Researcher: The target is Trm112 family protein from Planctomycetales bacterium, possibly one domain of it: MVNIADELLLRLQCPVTRQPLLNAKPHVLDRANDLINERKLTNRSGETVEDGLEHGLIDQAGLWLYAIRDGIVCLLADEAIALNHIGIQQDEAKE
The starting minibinder, which serves as the first baseline: SKKKKKLKKWFFKKFKKIYKKIKKGPKKEEVKEELEEVIKKAGEKDPELGEMAVINALFILSLFQ

Modelled complex:
Amino acid sequence: MVNIADELLLRLQCPVTRQPLLNAKPHVLDRANDLINERKLTNRSGETVEDGLEHGLIDQAGLWLYAIRDGIVCLLADEAIALNHIGIQQDEAKE
Amino acid sequence: SKKKKKLKKWFFKKFKKIYKKIKKGPKKEEVKEELEEVIKKAGEKDPELGEMAVINALFILSLFQ
């Protein structure tokens, strides 16, 4: 499980909102992975997310989640996962 | 698009191989050279993938520190 260092996060922006990115908290990842296991989660392109997240990034607004898998950070707008689709409110995503 | 999907698959395959390689202890300079080539190729194929390649190269290089 690999976390993005704070130094690198400062260089990154959410491809949808252009806001800064934060490491996703465990409860966000757990909720997303539950829905992925049930095949109930789609990304912004409308595709079903089939693989679980090892880690993730959220934008500072608490709207979008981006996967980290196999050491790869997927910062693509069409791959973004809407946090409201996994039942996470904006304030809750950052706690 | 089908072309973008194929490019994403190529991208993920390339970075997954490099990431697995760093566990085996290659020198940072060898990884850096490989990453520079992948960044160039990704950017030639799709500008968005070029930007993502830079982000992922920085992440991989940070693992040596």
């Amino acid at each position: 499980m690999v976390n993005i260092a704070d130094e690198l996060l400062l260089r990154l922006q959410c491809p949808v909102t252009r806001q800064p990115l934060l490491n996703a908290k465990p409860h966000v990842l757990d909720r997303a992975n539950d829905l992925i296991n049930e095949r109930k989660l789609t990304n912004r392109s409308g595709e079903t997310v089939e693989d679980g997240l090892e880690h993730g990034l959220i934008d500072q607004a608490g709207l979008w989640l981006y996967a980290i898998r196999d050491g790869i950070v997927c910062l693509l707008a069409d791959e973004a996962i809407a946090l409201n689709h996994i039942g996470i409110q904006q304030d809750e995503a950052k706690e | 698009s089908k072309k973008k999907k194929k490019l994403k698959k190529w991208f993920f395959k390339k970075f997954k191989k490099i990431y697995k390689k760093i566990k085996k202890g290659p020198k940072k300079e060898e990884v850096k050279e490989e990453l520079e080539e992948v960044i160039k190729k990704a950017g030639e194929k799709d500008p968005e993938l070029g930007e993502m390649a830079v982000i992922n190269a920085l992440f991989i290089l940070s693992l040596f520190q």
Structures and binding effects alike are computed, by scoring interfaces that a model generates; none of them is measured.

Researcher: Trial 1 makes three changes: Lys5 to Asn and Tyr19 to Thr on the binder's helix 1, and Asn56 to Tyr on its helix 3. What happens?

Modeller: Together they are predicted to be strongly deleterious, so the baseline stays. In it, Lys5 forms a salt bridge with the target's Glu47, Tyr19 lies against target Asp70 and Gly71, and Asn56 hydrogen-bonds to the backbone of target Val73. The changed binder has no reliably predicted placement, so its new contacts can't be read. Losing the charge at 5 and the ring at 19 may contribute, but the trial doesn't separate them.

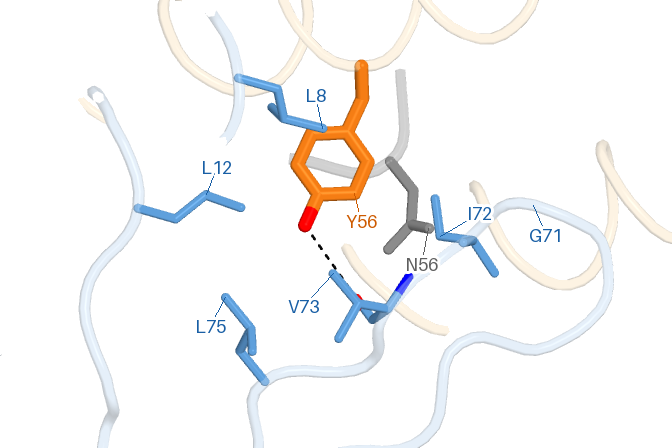
Asn56 to Tyr, with the old side chain in gray, the new one in orange and target residues including Ile72 and Val73 in blue. Here and below, any dashes link polar atoms that lie close in one sampled model; a bond that most other predictions lack is treated as absent in the text.

Researcher: Trial 2 changes Tyr19 to Leu, Glu48 to Asp and Asn56 to Met. Glu48 sits on helix 3, beside the target's Leu76.

Modeller: The calculation strongly disfavors this set. Again the model can't place the binder with confidence. One plausible factor is that Met56 has no polar group to replace Asn56's hydrogen bond to the backbone of target Val73, though the other two changes may matter as much.

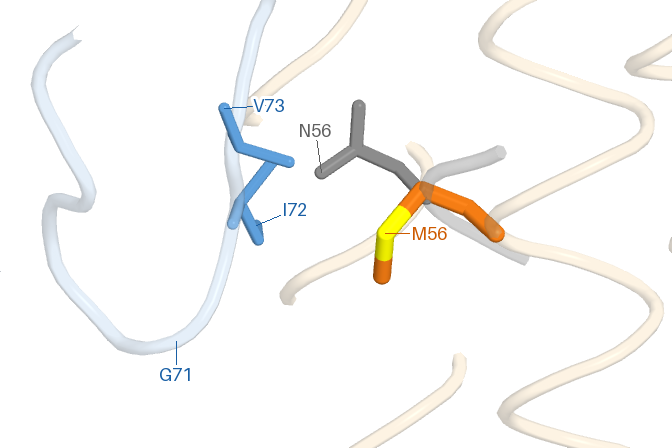
Asn56 to Met, near the target's Gly71, Ile72 and Val73.

Researcher: Trial 3 has Lys16 to His and Tyr19 to Phe on helix 1, plus Leu58 to Ile on helix 3. Does the baseline change?

Modeller: No, predicted binding is weaker. Lys16 has a salt bridge with target Asp70; His16 still touches Asp70 but without that bridge, probably because histidine is often uncharged. Phe19 keeps Tyr19's contacts with target Asp70 and Gly71. Residue 58 moves from target Leu8 to target Arg11, and Phe59 loses its contact with target Val73.

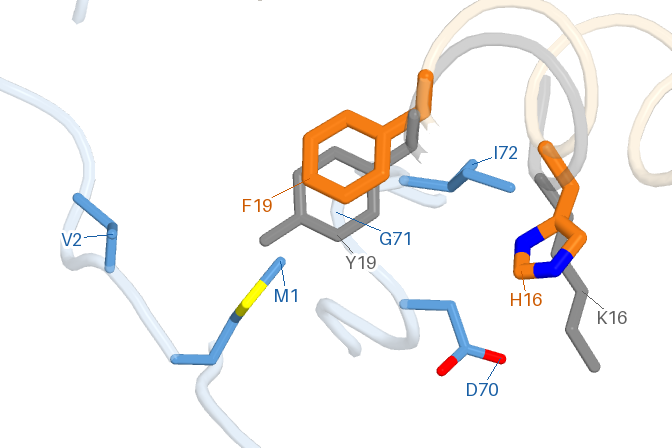
Tyr19 to Phe and Lys16 to His, near the target's Asp70, Gly71 and Ile72.

Researcher: Trial 4 changes Leu49 to Met and Phe59 to Leu, both on helix 3, and Gln65 to Asn in the tail, which has no steady contact with the target.

Modeller: Computed binding goes up, and all three changes are carried into the new baseline. Met49 settles against target Leu76, which Leu49 hardly reaches; its longer, flexible side chain may be the reason. Leu59 keeps Phe59's contacts with target Ile4, Leu8 and Val73 while giving up Val2 and Gly71. Asn65 still has no steady contact. The gain belongs to the set, not to any one change.

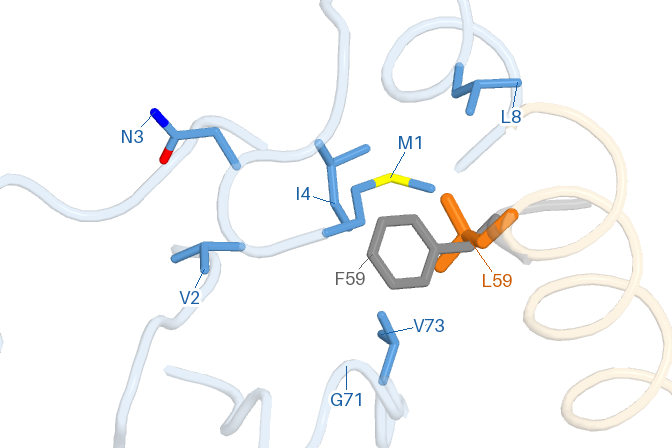
Phe59 to Leu, near the target's Ile4, Leu8 and Val73.

Researcher: Trial 5 puts Phe12 to Pro, Lys16 to Arg and Tyr19 to Trp along helix 1. In the baseline, Phe12 rests on the target's Asp70 and Ile72.

Modeller: This is predicted to be strongly deleterious, and no dependable interface emerges. Proline tends to break helices and removes the aromatic ring at 12, so it is a natural suspect. Tyr19, which now hydrogen-bonds to the backbone of target Gly71, is altered too, so the blame can't be assigned.

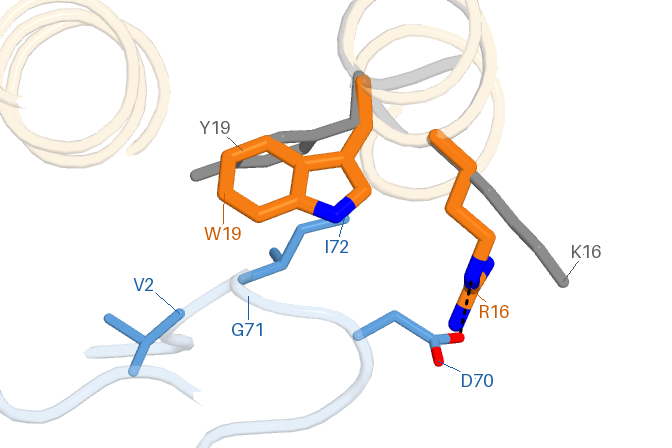
Tyr19 to Trp and Lys16 to Arg, near the target's Asp70, Gly71 and Ile72.

Researcher: Trial 6 keeps Lys16 to Arg and adds Lys8 to Leu on helix 1 and Met52 to Asn on helix 3. Lys8 pairs with the target's Asp78 and Glu79, and Met52 covers its Cys74, Leu75 and Leu76.

Modeller: The set is predicted to be neutral, and the baseline stays. Leu8 loses both salt bridges and touches only target Glu79. Arg16 keeps the bridge to target Asp70. Asn52 gives up much of the greasy contact but hydrogen-bonds to the backbone of target Val73 and Leu75, which may offset the loss. Lys4 also gains a salt bridge with target Asp78.

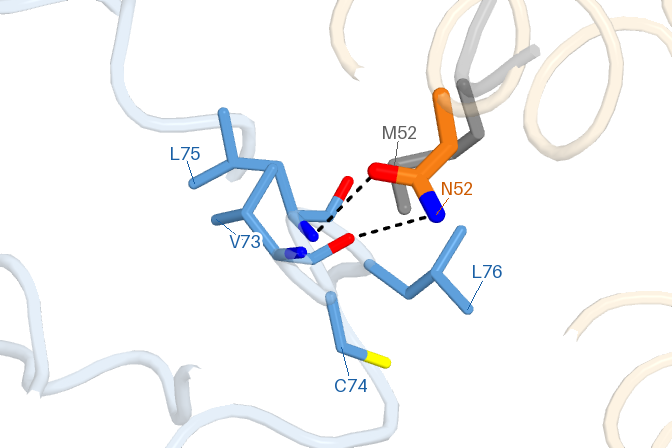
Met52 to Asn, near the target's Val73, Cys74, Leu75 and Leu76.

Researcher: Trial 7 pairs Lys16 to Arg with Pro26 to Ala, in a loop away from the target. What does the calculation say?

Modeller: It favors the pair, and both changes join the baseline. Arg16 keeps the salt bridge with target Asp70 and also lies against that residue, perhaps because arginine is larger than lysine. Ala26 makes no steady contact, as Pro26 didn't; it may still affect the binder's own fold, so Arg16 can't take all the credit.

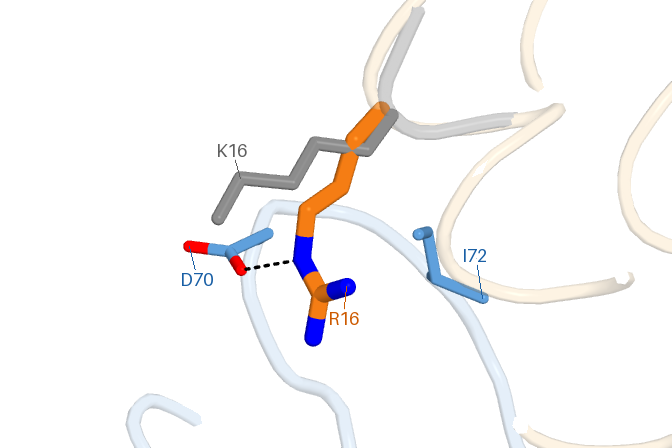
Lys16 to Arg, near the target's Asp70 and Ile72.

Researcher: Trial 8 tries Lys8 to Leu and Met52 to Asn on this Arg16 baseline.

Modeller: Predicted binding is essentially unchanged, so neither is adopted. As before, Leu8 loses its bridges to target Asp78 and Glu79, while Asn52 swaps contacts with target Cys74 and Leu75 for hydrogen bonds to the backbone of Val73 and Leu75. Glu48 also gains a hydrogen bond to the backbone of target Ala77. These gains may balance the losses.

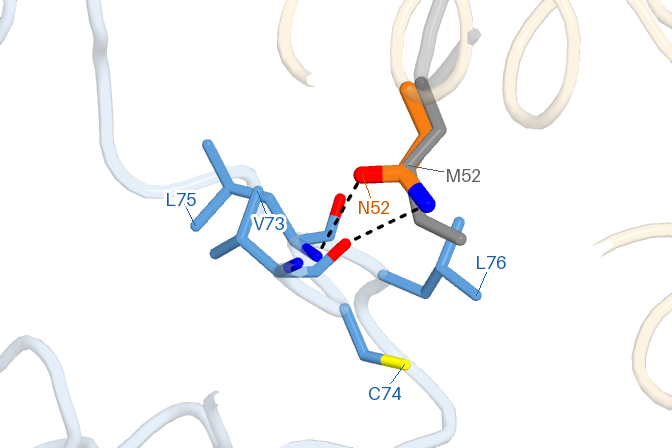
Met52 to Asn on the Arg16 baseline, near the target's Val73, Cys74, Leu75 and Leu76.

Researcher: Trial 9 changes Lys8 to Phe, Met49 to Leu and Ile55 to Leu. Ile55 is on helix 3, against the target's Leu12.

Modeller: Predicted binding is much weaker, and the baseline holds. Phe8 reaches target Cys74 and Leu76 but loses the salt bridges; since Leu8 loses them too in a neutral set, that alone is a poor explanation. Leu49 drops its contact with target Leu76, and Met52 loses its own contact there, so thinner cover over Leu76 may contribute. Leu55 keeps target Leu12 and adds Val73.

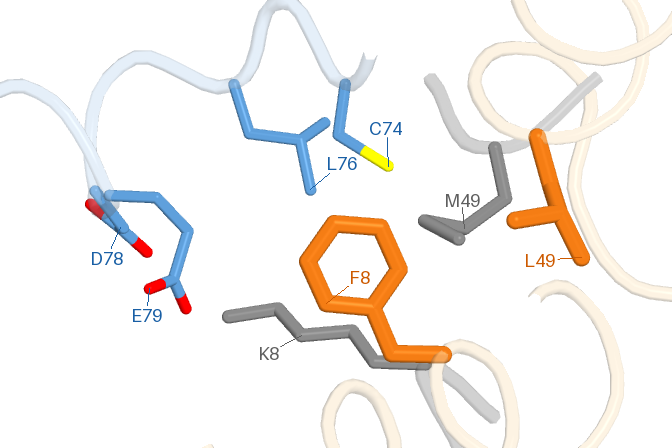
Lys8 to Phe and Met49 to Leu, near the target's Cys74, Leu76, Asp78 and Glu79.

Researcher: Trial 10 has Phe11 to Trp and Phe12 to Ala on helix 1, with Leu58 to Arg on helix 3. Phe11 only grazes the target's Ile72, while Phe12 rests on it.

Modeller: The calculation strongly disfavors the trio, and the predicted placement is unreliable. Ala12 is too small to replace the ring over target Ile72. Arg58 also brings a positive charge close to target Arg11, which Leu58 touches in the baseline. Either could hurt; the trial doesn't tell them apart.

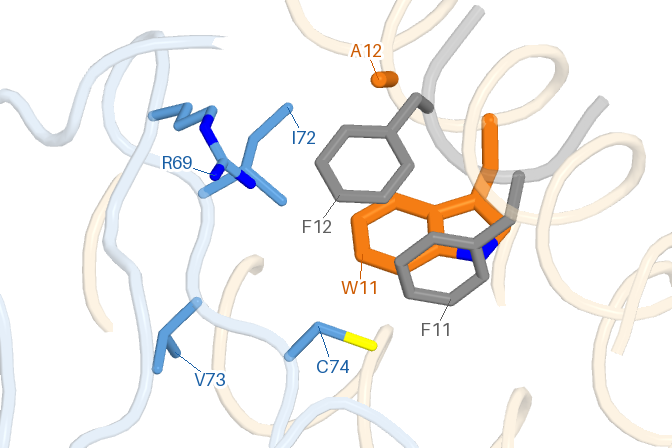
Phe12 to Ala and Phe11 to Trp, near the target's Ile72, Val73 and Cys74.

Researcher: Trial 11 changes Phe12 to Glu, Arg16 to Tyr and Met52 to Lys.

Modeller: Computed binding goes down sharply, with no trustworthy pose. All three changes alter charge: Glu12 puts a negative charge where a ring meets target Ile72, Tyr16 removes the partner of target Asp70, and Lys52 brings a charge to the greasy surface of Cys74, Leu75 and Leu76. That mismatch probably matters, though the shares are unknown.

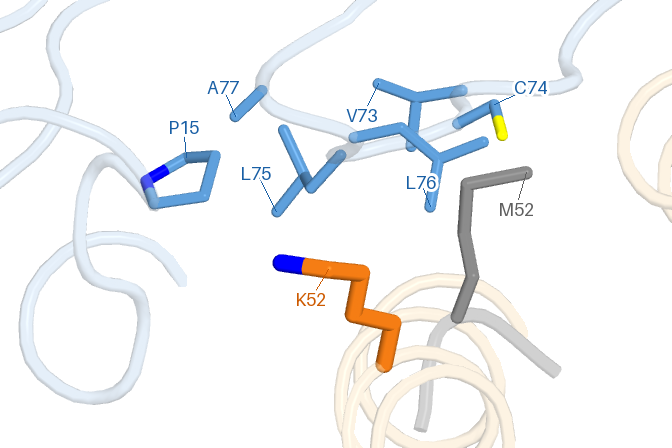
Met52 to Lys, near the target's Cys74, Leu75 and Leu76.

Researcher: Trial 12 combines Lys5 to Asn, Asn56 to Tyr and Leu59 to Ser. Leu59 sits in a greasy pocket formed by the target's Met1, Ile4, Leu8 and Val73.

Modeller: The set is predicted to be deleterious, and the binder shifts on the target. Asn5 loses the salt bridge with target Glu47. Tyr56 keeps the hydrogen bond to the backbone of Val73 but now lies against target Leu12 and Leu75. Ser59 hydrogen-bonds to the backbone of target Leu8 and touches Arg11, yet it is small and polar, which probably suits that pocket poorly.

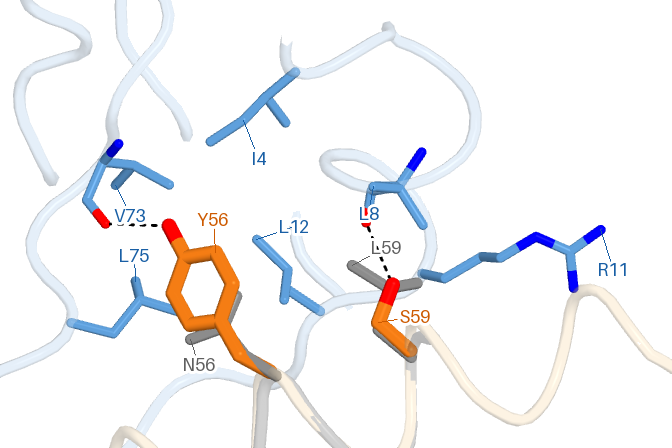
Asn56 to Tyr and Leu59 to Ser, with the old binder laid onto the new pose, near the target's Ile4, Leu8, Leu12 and Val73.

Researcher: Trial 13 has Lys8 to Arg, Tyr19 to Trp and Met49 to Thr.

Modeller: Predicted binding is weaker, so the baseline is kept. Arg8 retains a salt bridge with target Glu79 but loses the one with Asp78. Trp19 keeps the hydrogen bond to the backbone of target Gly71 but drops Ile72. Thr49, shorter than methionine, no longer reaches target Leu76, which may be part of the cost.

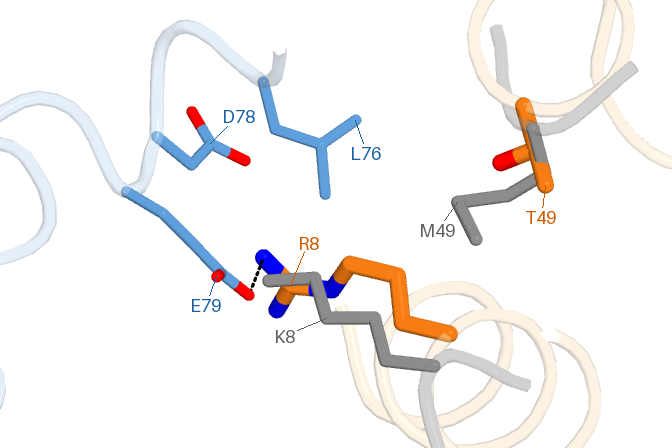
Lys8 to Arg and Met49 to Thr, near the target's Leu76, Asp78 and Glu79.

Researcher: Trial 14 makes two changes on helix 3: Met49 to Lys and Asn56 to Leu.

Modeller: They are predicted to be strongly deleterious as a pair, and the model finds no convincing placement. Leu56 can't make Asn56's side-chain hydrogen bond to the backbone of target Val73, a likely handicap. Lys49 also sets a charge beside greasy Leu76 of the target, so the two effects remain mixed.

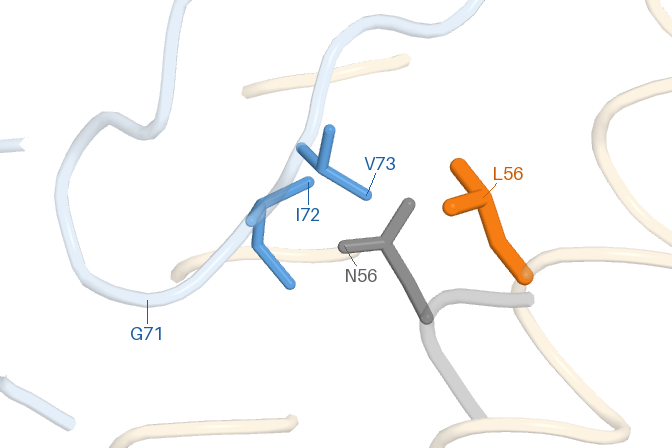
Asn56 to Leu, near the target's Gly71, Ile72 and Val73.

Researcher: Trial 15 stays on helix 3 with Met52 to Trp, Ile55 to Ala and Asn56 to His.

Modeller: The calculation disfavors it strongly, although several contacts grow. Trp52 touches everything Met52 does, plus target Ile72 and Val73, and His56 keeps the hydrogen bond to the backbone of Val73 while adding one to Gly71. Only Ala55 clearly loses, barely reaching target Leu12. The contacts don't account for so large a drop.

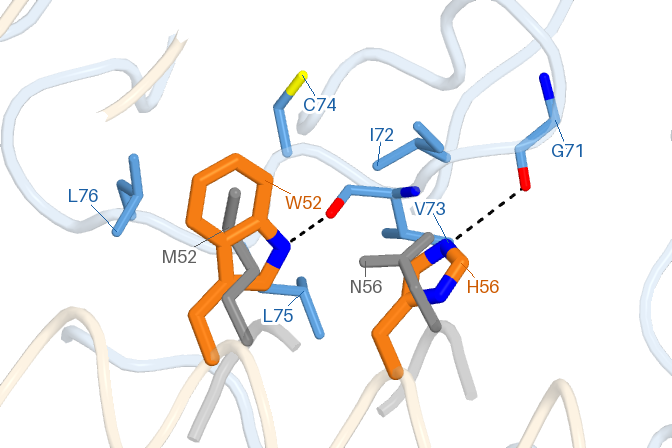
Met52 to Trp and Asn56 to His, near the target's Gly71, Val73, Cys74, Leu75 and Leu76.

Researcher: Trial 16 changes Met52 to Asn alongside Lys28 to Glu, on helix 2 and clear of the target.

Modeller: It comes out neutral, and the baseline stands. Asn52 keeps target Leu76 and hydrogen-bonds to the backbone of Leu75, which may make up for the lost contact with Cys74. Glu28 touches nothing steadily, like Lys28.

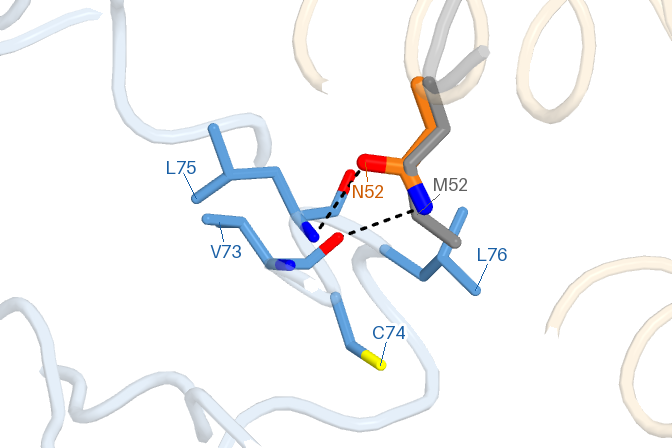
Met52 to Asn, tried with Lys28 to Glu, near the target's Val73, Cys74, Leu75 and Leu76.

Researcher: Trial 17 has Phe12 to Gly, Tyr19 to Glu and Ile55 to Ala.

Modeller: Computed binding falls steeply. Gly12 hardly touches target Ile72, Glu19 loses every steady contact, including the hydrogen bond to the backbone of target Gly71, and Ala55 only skims Leu12 and Leu75. A new salt bridge from Glu51 to target Arg18 doesn't rescue it. The shared loss of bulk is the likeliest reason.

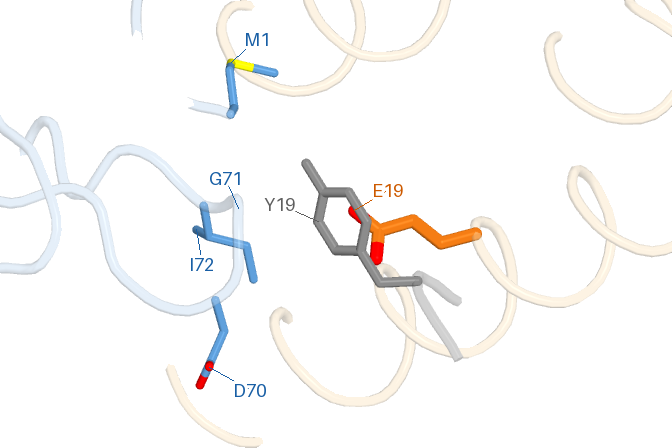
Tyr19 to Glu, near the target's Asp70, Gly71 and Ile72.

Researcher: Trial 18 changes Phe12 to Leu, Asn56 to Ser and Leu63 to Ser. Leu63, late in helix 3, just brushes the target's Met1.

Modeller: This is strongly disfavored, again without a dependable pose. Leu12 is greasy but lacks the aromatic ring, and Ser56 is shorter than asparagine, so either could weaken the contact with target Ile72. The trial can't rank them.

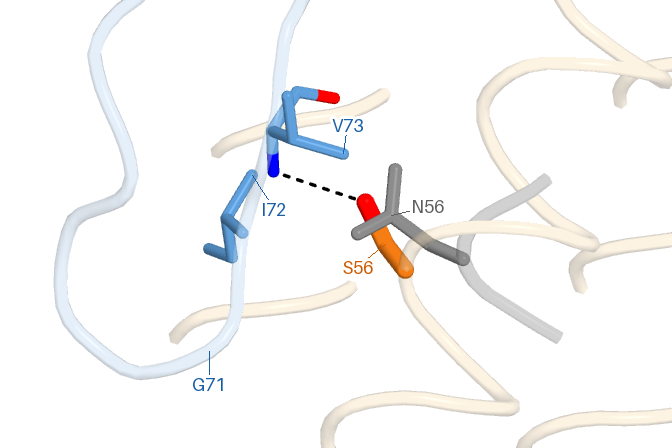
Asn56 to Ser, near the target's Gly71, Ile72 and Val73.

Researcher: Trial 19 pairs Phe11 to Ile with Asn56 to Leu.

Modeller: The pair is predicted to be strongly deleterious, and the baseline is retained. The binder's placement is uncertain once more. Leu56 again lacks the polar group that reaches the backbone of target Val73, which probably hurts, but Phe11 may also matter through the binder's own packing.

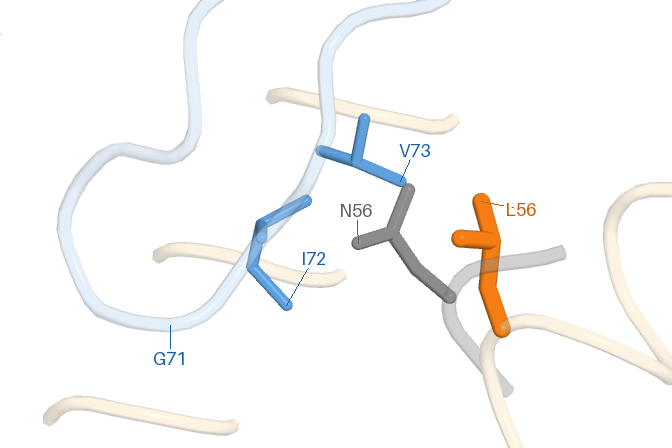
Asn56 to Leu, tried with Phe11 to Ile, near the target's Gly71, Ile72 and Val73.

Researcher: Which design stands as the overall best?

Modeller: The baseline set in trial 7, carrying Met49, Leu59, Asn65, Arg16 and Ala26. Its predicted binding is far stronger than the starting design's, and its interface is modelled with confidence.
Final design: SKKKKKLKKWFFKKFRKIYKKIKKGAKKEEVKEELEEVIKKAGEKDPEMGEMAVINALLILSLFN

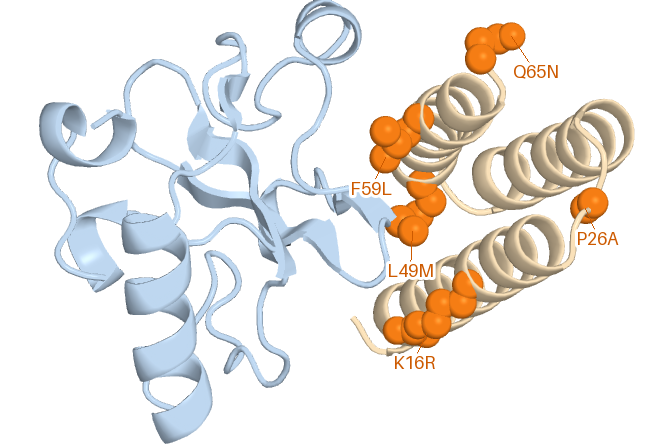
The whole final complex, with the target in pale blue, the binder in pale orange and the side chains that differ from the start as orange spheres.

Researcher: So what does this target want from a binder?

Modeller: The predictions favor two helices with different jobs. On helix 1, an aromatic ring at 12 covers target Ile72; every replacement tried there sits in a strongly disfavored set. Position 16 wants a positive charge for target Asp70, and arginine is in the better baseline. Tyr19 is best kept, since no set that replaces it does well. Lys5 and Lys8 face acidic residues, but Lys8 seems negotiable: leucine there is neutral alongside Asn52.

On helix 3, the predictions favor a long, flexible, greasy side chain at 49 against target Leu76. Position 52 accepts methionine or asparagine, while the sets with lysine or tryptophan fail. Ile55 and Leu58 are best left greasy, and leucine at 59 suits the pocket around target Ile4 and Leu8. Asn56 looks valuable for its hydrogen bond to the backbone of Val73, yet tyrosine and histidine can keep that bond in losing sets, so the bond alone isn't enough.

The things to avoid are charges against the greasy strand and lost bulk at 12 or 55. Most of these changes are tested only in company, so each lesson is a lead, not a proven rule.